# Mutating a nanobody against a DUF86 protein

Our target is a DUF86 domain-containing protein from Bacteroidota: MKPDIPTTKERLNHAISAIEKIQSFAKEYSLKKFIADEKTKSACLYQFAIISEATSHVDHDILEKYEYPWFKIRAFRNFILHEYHGIEMRIVWETIQDILPDLKTLLEKILVNEFRSNPL

Our starting nanobody is: QVQLVETGGGLVQPGGSLRLSCTASGFTVGNNGMNWVRQAPGKGLEWLSGITGYASTTYYADSVKGRFTISRDNAKNTLYLQMNSLQPDDTAVYFCAKARPFYSPRRGRLSGLDYWGQGTQVTVSS

Co-folded model of the target and the binder:
Amino acid sequence: MKPDIPTTKERLNHAISAIEKIQSFAKEYSLKKFIADEKTKSACLYQFAIISEATSHVDHDILEKYEYPWFKIRAFRNFILHEYHGIEMRIVWETIQDILPDLKTLLEKILVNEFRSNPL
Amino acid sequence: QVQLVETGGGLVQPGGSLRLSCTASGFTVGNNGMNWVRQAPGKGLEWLSGITGYASTTYYADSVKGRFTISRDNAKNTLYLQMNSLQPDDTAVYFCAKARPFYSPRRGRLSGLDYWGQGTQVTVSS
Repeated sequence: MKPDIPTTKERLNHAISAIEKIQSFAKEYSLKKFIADEKTKSACLYQFAIISEATSHVDHDILEKYEYPWFKIRAFRNFILHEYHGIEMRIVWETIQDILPDLKTLLEKILVNEFRSNPL
Repeated sequence: QVQLVETGGGLVQPGGSLRLSCTASGFTVGNNGMNWVRQAPGKGLEWLSGITGYASTTYYADSVKGRFTISRDNAKNTLYLQMNSLQPDDTAVYFCAKARPFYSPRRGRLSGLDYWGQGTQVTVSS
């Protein structure tokens, strides 16, 4: 029995949902509080892996239409799996604050442009 | 080929205003982190402001917060710095710079700025 394969649209939504979870988990955190909270850090790192996995399976023909360093997003999966003990938590925290909003905005743009998102 | 060209510098009296422009080629201003940096006579480089790519989140150094505004016009592929309440201490060469991918402007790190314009002179004097 073959497992269901998520569609490109579903993978974009998985990545967006993962970003939203990270933003919720770290809401109003200072860097100092983030570094000290092992549970929140672990939850965020798991969601980063979901972002990386989901975006790595989006159709290359679609991603290539958009100027973005997609290779760096795909590298998050490998980075997180191999750098856990050496991860600079300042870099992770800055990525949450400064990089993820950019990625979310772009993923939402891709959904609208390529899949005619269902408006409300 | 990435290129950045600053314009709009000049002589202005204390308390005055000036808007700098930075026209880019070889990349899209609206999709990339963009920054303003200055160098006063005999001083080092000072990061002033940054704007992220798609989300357009803005950041300012404390020295210019409330007086300077970073913005851009993606149709013209141009970055702006609106400078108000200028004082003699603001006299400097002003540079625009493109950030490398995944640059966080929050700490004003200059090492992450990989392409720079030639700069434009701003002089604040009576």

We number each chain sequentially, without an antibody scheme. The site includes a target loop, Y66 to P69, and helices bearing hydrophobic I73, F76, I99 and L106 and acidic E94, D98 and D102. The binder's CDR1 meets target E67, CDR2 gathers around target D102, and CDR3 reaches from target P69 to E94. Every structure and binding outcome here is predicted, and none is measured.

Each mutant is compared with its parent, the best design so far.

## Y54→F/P105→G/R106→Y

Y54→F/P105→G/R106→Y is far less likely to bind, by the model, and has no reliable pose. Binder Y54 loses the hydroxyl that bonds to target E67's backbone, and replacing R106 removes a salt bridge to target D98. Either loss could matter.

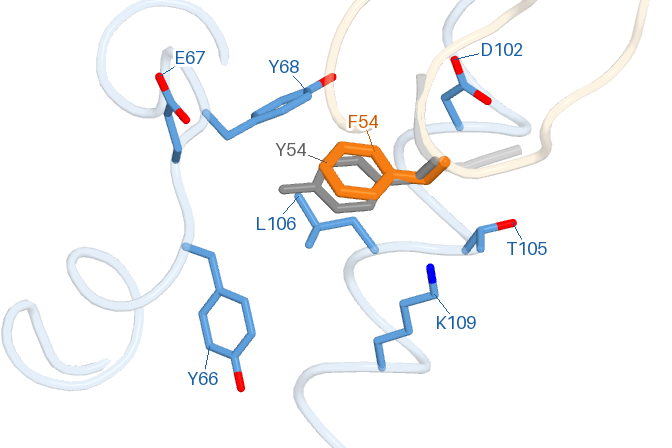
Y54→F near target E67, Y68 and L106, with the old side chain gray, the new orange and the target blue. In every panel, a dashed line is a polar contact in that particular model; only those that persist from model to model count as bonds in the text.

## F102→W/P105→V/R107→Y

F102→W/P105→V/R107→Y is a better predicted binder and becomes the parent. W102 keeps phenylalanine's contacts with target Y68, P69, K72, I73, F76 and I99, reaches T95, and hydrogen-bonds to Y68. The larger ring, with its NH donor, probably suits this mostly hydrophobic pocket. Binder Y107 still rests against target E94 while removing a positive charge near target R90, though binder R109 now approaches that arginine. V105 makes no lasting contact.

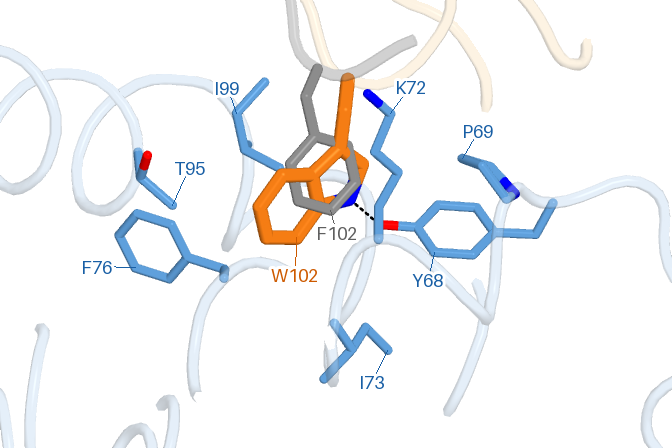
F102→W among target Y68, I73, F76, T95 and I99.

## G53→H/Y54→R/R109→H

G53→H/Y54→R/R109→H is predicted to weaken binding greatly. Without a trustworthy pose, we reason from the parent: histidine may crowd target D102, arginine puts charge where the binder's ring meets target Y68 and L106, and R109's salt bridge to target E94 is given up.

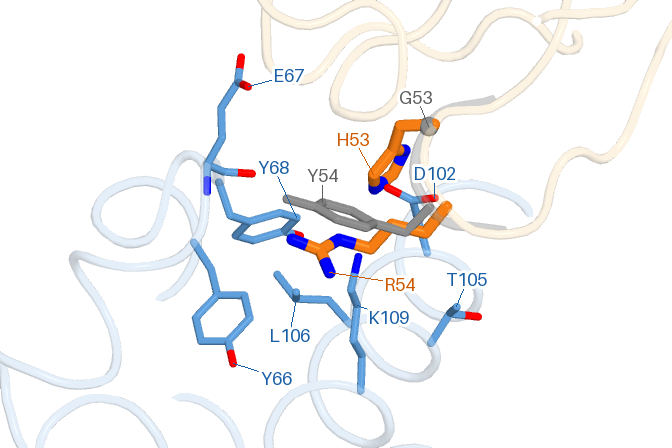
Y54→R/G53→H overlaid on the parent's pose, near target Y68, D102 and L106.

## N32→S/Y54→L

With N32→S/Y54→L we get a far poorer predicted binder, which the model cannot place confidently. Both original side chains hydrogen-bond to target E67. Serine may be too short to do so, and leucine has no donor.

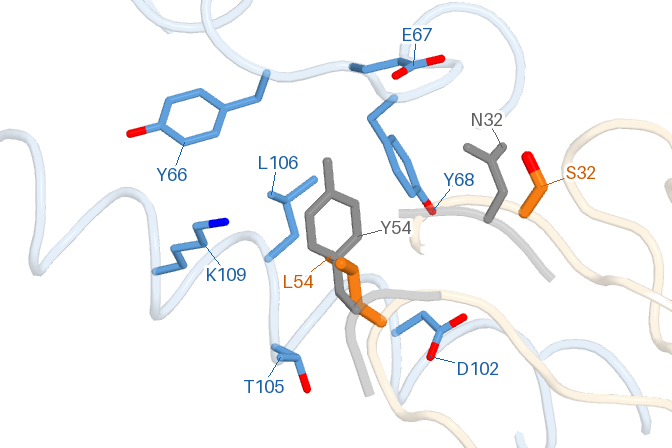
Y54→L/N32→S near target E67, Y68 and L106.

## N31→E/W102→H/S104→N

By the model, N31→E/W102→H/S104→N is much less likely to bind. No dependable pose emerges, but glutamate plausibly repels target E67, N31's former partner. Histidine offers the pocket less hydrophobic surface, and asparagine may disturb the hydrogen bond to target D98.

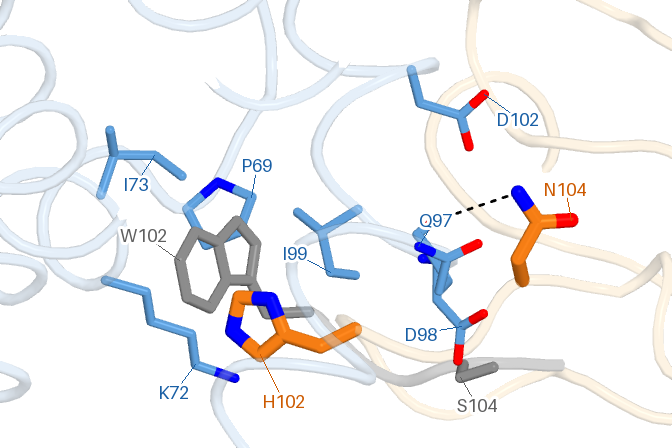
W102→H/S104→N near target K72, I73, D98 and I99.

## T52→S/Y103→K

T52→S/Y103→K is predicted to strengthen binding, so we carry both forward. Binder T52 only grazes target D102 in the parent, whereas S52 hydrogen-bonds to it, perhaps because losing the methyl frees the hydroxyl to turn. Binder residue 103 just brushes target I99 either way, so its part is unclear.

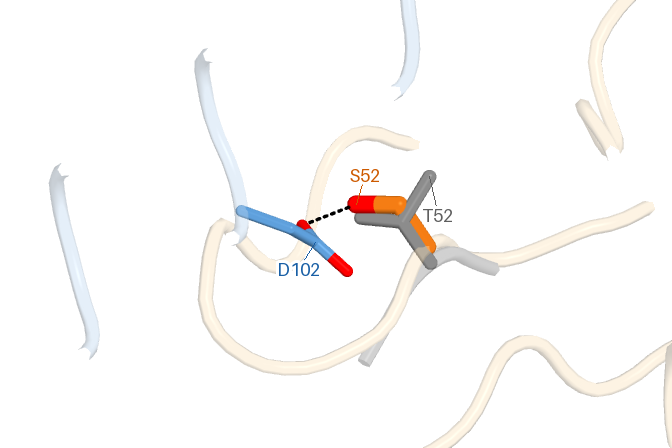
T52→S beside target D102.

## N31→A/R100→L/W102→G

N31→A/R100→L/W102→G gives a poorer predicted binder. Glycine vacates the pocket and loses the hydrogen bond to target Y68, probably the main cost. A31 trades a hydrogen bond with target E67 for packing, and binder residue 100 has no stable contact before or after.

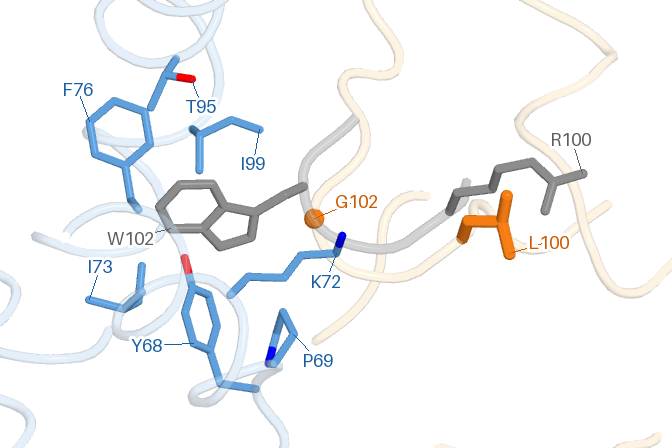
W102→G/R100→L with target Y68, I73, F76 and I99.

## N31→H/G53→R/W102→Y

Predicted binding weakens sharply with N31→H/G53→R/W102→Y, and the pose is uncertain. Binder G53 bonds through its backbone to target D102, where arginine may not fit. The other mutations put hydrogen bonds to target E67 and Y68 at risk.

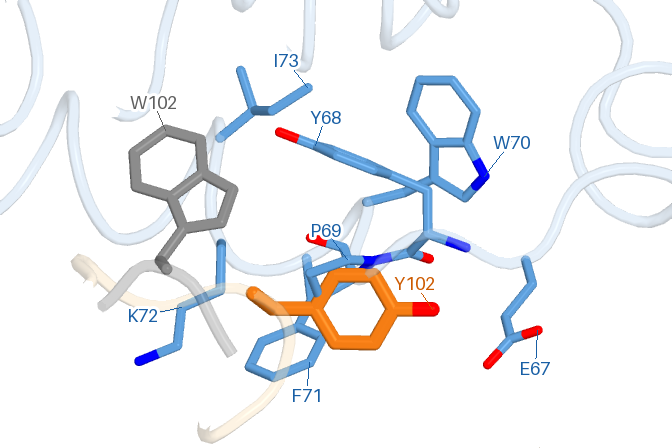
W102→Y overlaid on the parent's pose, near target Y68, K72 and I73.

## S56→G/W102→L/Y107→R

S56→G/W102→L/Y107→R is less likely to bind, by the model. Leucine touches target Y68, P69 and K72 but loses I73, F76, T95 and I99, along with the hydrogen bond. Binder R107 gains salt bridges to target E94 and D98, apparently too little compensation, while residue 56 remains peripheral.

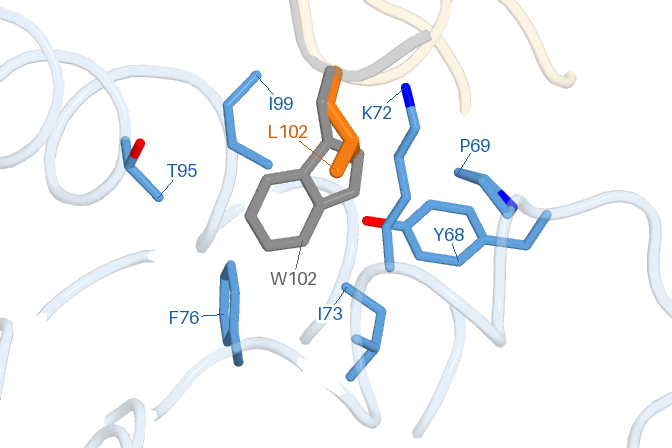
W102→L among target Y68, P69, K72 and F76.

## F27→N/T28→I/P101→L

F27→N/T28→I/P101→L makes a much poorer predicted binder, with no convincing pose. Isoleucine lacks the hydroxyl that T28 offers target E67. Binder P101 lies against target P69 and K72, and its rigidity may help position neighbouring W102. F27 hardly meets the target, but could support CDR1's shape.

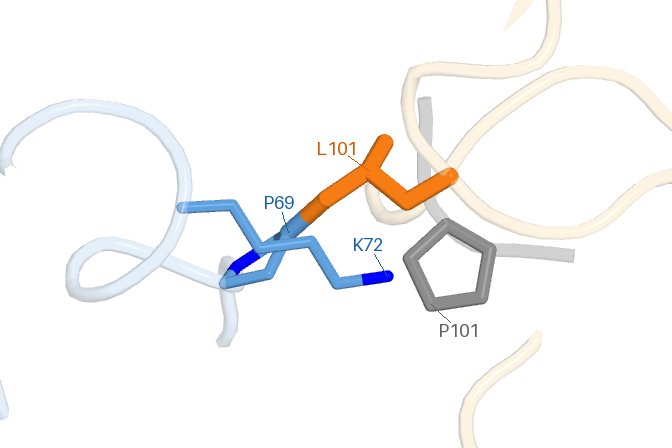
Binder P101→L beside target P69 and K72.

## A55→Y/K103→W

The model finds A55→Y/K103→W far less likely to bind and settles on no pose. Binder A55 nestles against target P101 and D102, bonding to the latter through its backbone, so tyrosine may be too bulky. K103's marginal contact explains little.

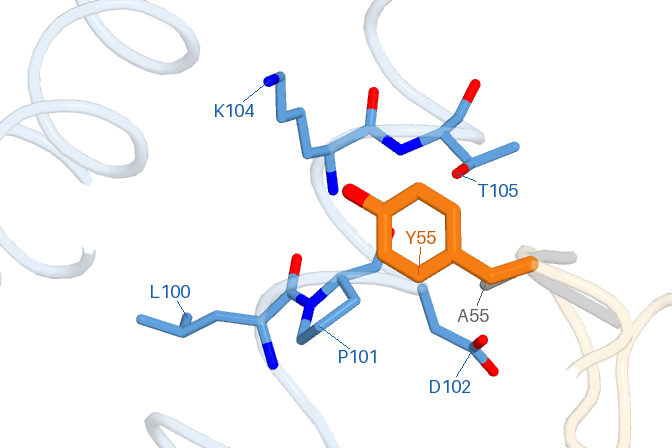
A55→Y overlaid on the parent's pose, near target P101 and D102.

## S52→N/Y54→K/A55→K

S52→N/Y54→K/A55→K is expected to weaken binding severely, and its placement is unreliable. Lysines might seem suited to acidic target D102, but all three parent residues already hydrogen-bond to it, two through their backbones. Longer side chains probably disrupt that close fit, and Y54's aromatic packing goes too.

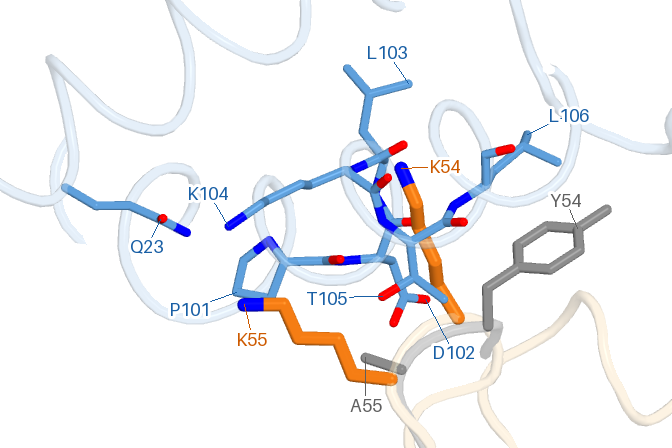
Y54→K/A55→K overlaid on the parent's pose, near target P101, D102 and L106.

## N31→A/T57→N/G112→D

N31→A/T57→N/G112→D is more likely to bind, by the model, and is our new parent. A31 rests against target E67 in place of a hydrogen bond, N57 skims target P101, and binder D112 makes no persistent contact. These contacts do not explain the gain.

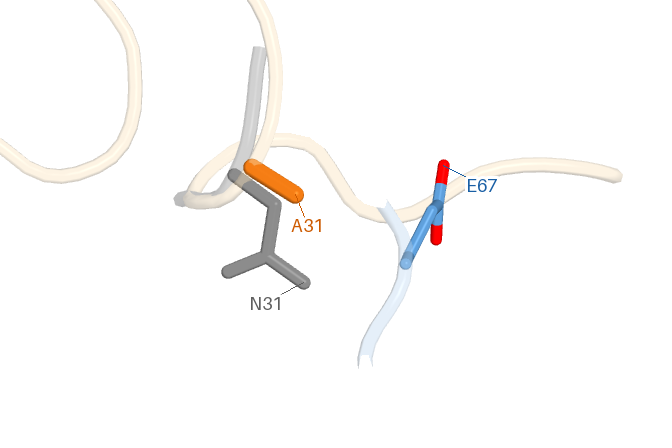
N31→A beside target E67.

## N32→R/G53→K/W102→T

N32→R/G53→K/W102→T yields a far poorer predicted binder without a credible pose. It alters residues that hydrogen-bond to target E67, D102 and Y68, respectively. Lysine may crowd CDR2, and threonine is probably too small for the pocket.

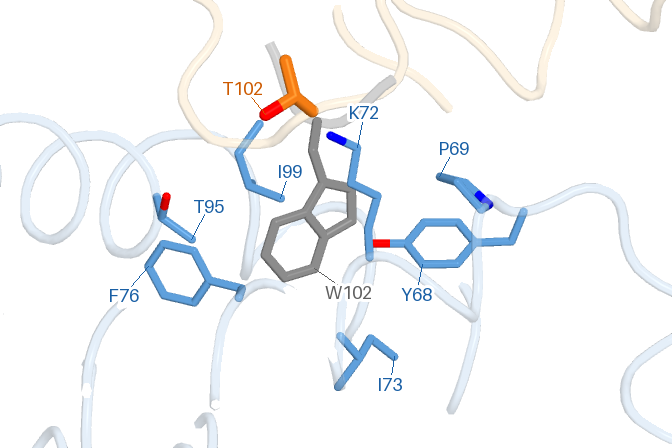
W102→T overlaid on the parent's pose, among target Y68, F76 and I99.

## T28→S/Y54→T

T28→S/Y54→T is predicted to weaken binding. S28 preserves the hydrogen bonds to target E67, which points us toward binder position 54. Threonine there bonds to target D102 and touches T105, but no longer reaches Y68, L106 or the E67 backbone. Tyrosine seems valuable because it spans helix and loop.

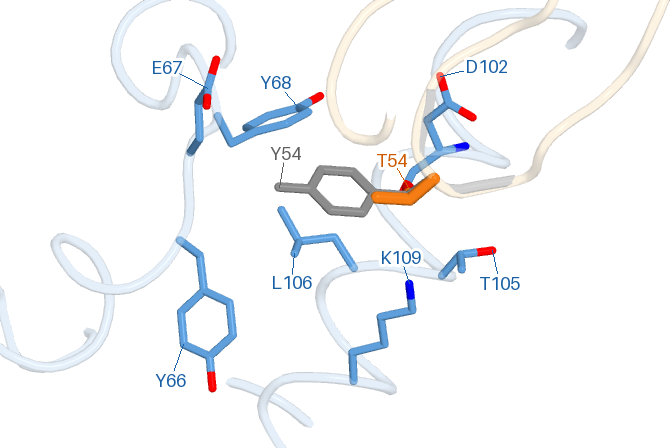
Y54→T near target E67, Y68, D102 and T105.

## T28→R/G53→K/A55→N

Binding is much less likely for T28→R/G53→K/A55→N, by the model, which offers no firm pose. Arginine removes a hydroxyl that bonds to target E67, and enlarging binder residues 53 and 55 may push their backbones away from target D102.

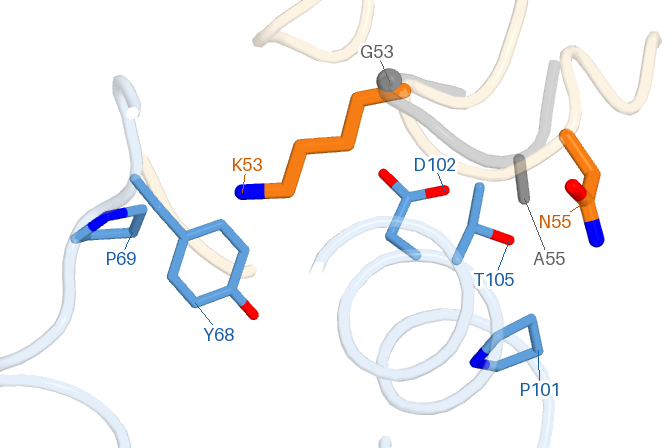
A55→N/G53→K overlaid on the parent's pose, near target P101 and D102.

## A31→N/W102→F

A31→N/W102→F restores two starting residues and is a poorer predicted binder. N31 regains its hydrogen bond to target E67. F102 picks up target P69 but loses F76, T95 and the bond to Y68. This again suggests tryptophan fits better, although neither mutation is tested alone.

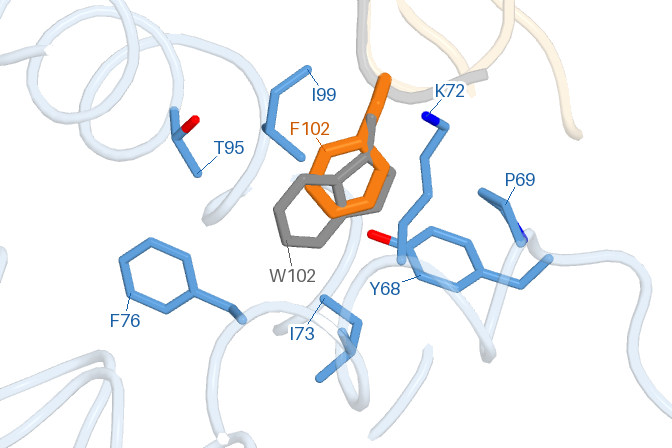
W102→F among target Y68, F76 and T95.

## A31→Y/A55→N/W102→K

A31→Y/A55→N/W102→K weakens predicted binding greatly and leaves the pose unresolved. Lysine would bring charge into a hydrophobic pocket beside target K72, while the other mutations add bulk against target E67, P101 and D102.

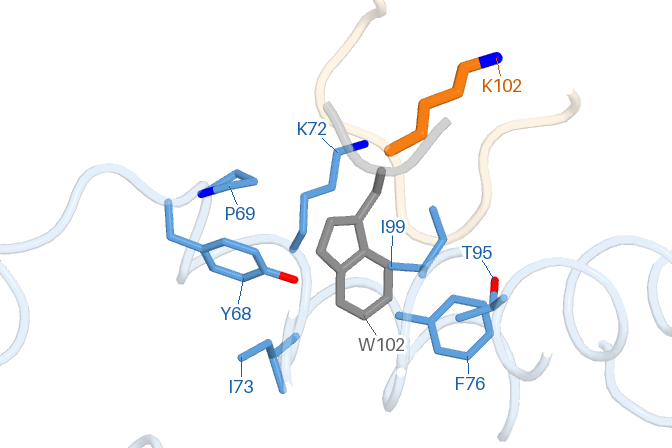
W102→K overlaid on the parent's pose, among target K72, I73 and F76.

## What this target wants

The best design carries N31→A/T52→S/T57→N/F102→W/Y103→K/P105→V/R107→Y/G112→D. It is a far better predicted binder than the start, with a confidently modelled interface.

Its sequence is: QVQLVETGGGLVQPGGSLRLSCTASGFTVGANGMNWVRQAPGKGLEWLSGISGYASNTYYADSVKGRFTISRDNAKNTLYLQMNSLQPDDTAVYFCAKARPWKSVRYGRLSDLDYWGQGTQVTVSS

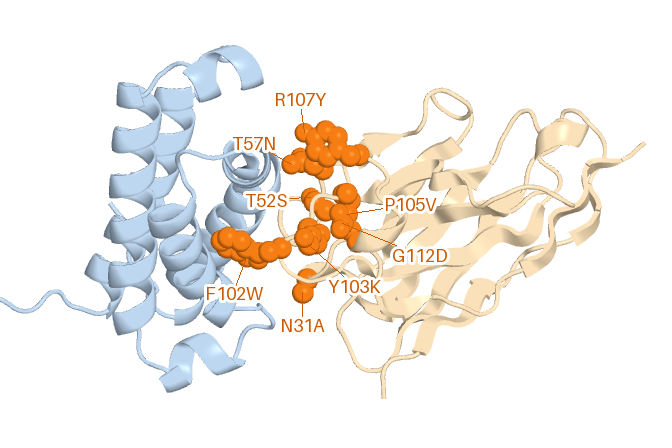
The final complex, target pale blue and binder pale orange, with mutated side chains as orange spheres.

Because mutations always come in groups, our lessons are inferences. The predictions favor tryptophan at binder position 102, filling the pocket around target I73, F76 and I99 while bonding to Y68. They favor tyrosine at binder 54, linking the target's loop and helix, and small neighbours, S52, G53 and A55, that let CDR2 hydrogen-bond closely to target D102.

Around this core, the favored binder offers short polar donors, T28 and N32, to target E67, and its P101 to target P69 and K72. Its S104 and R106 meet target D98, while its Y107 and R109 meet target E94.

The predictions disfavor bulk at binder 53 and 55, smaller or charged replacements for Y54 and W102, and acid facing target E67. Although the site is acidic, added positive charge does not appear to substitute for a close fit.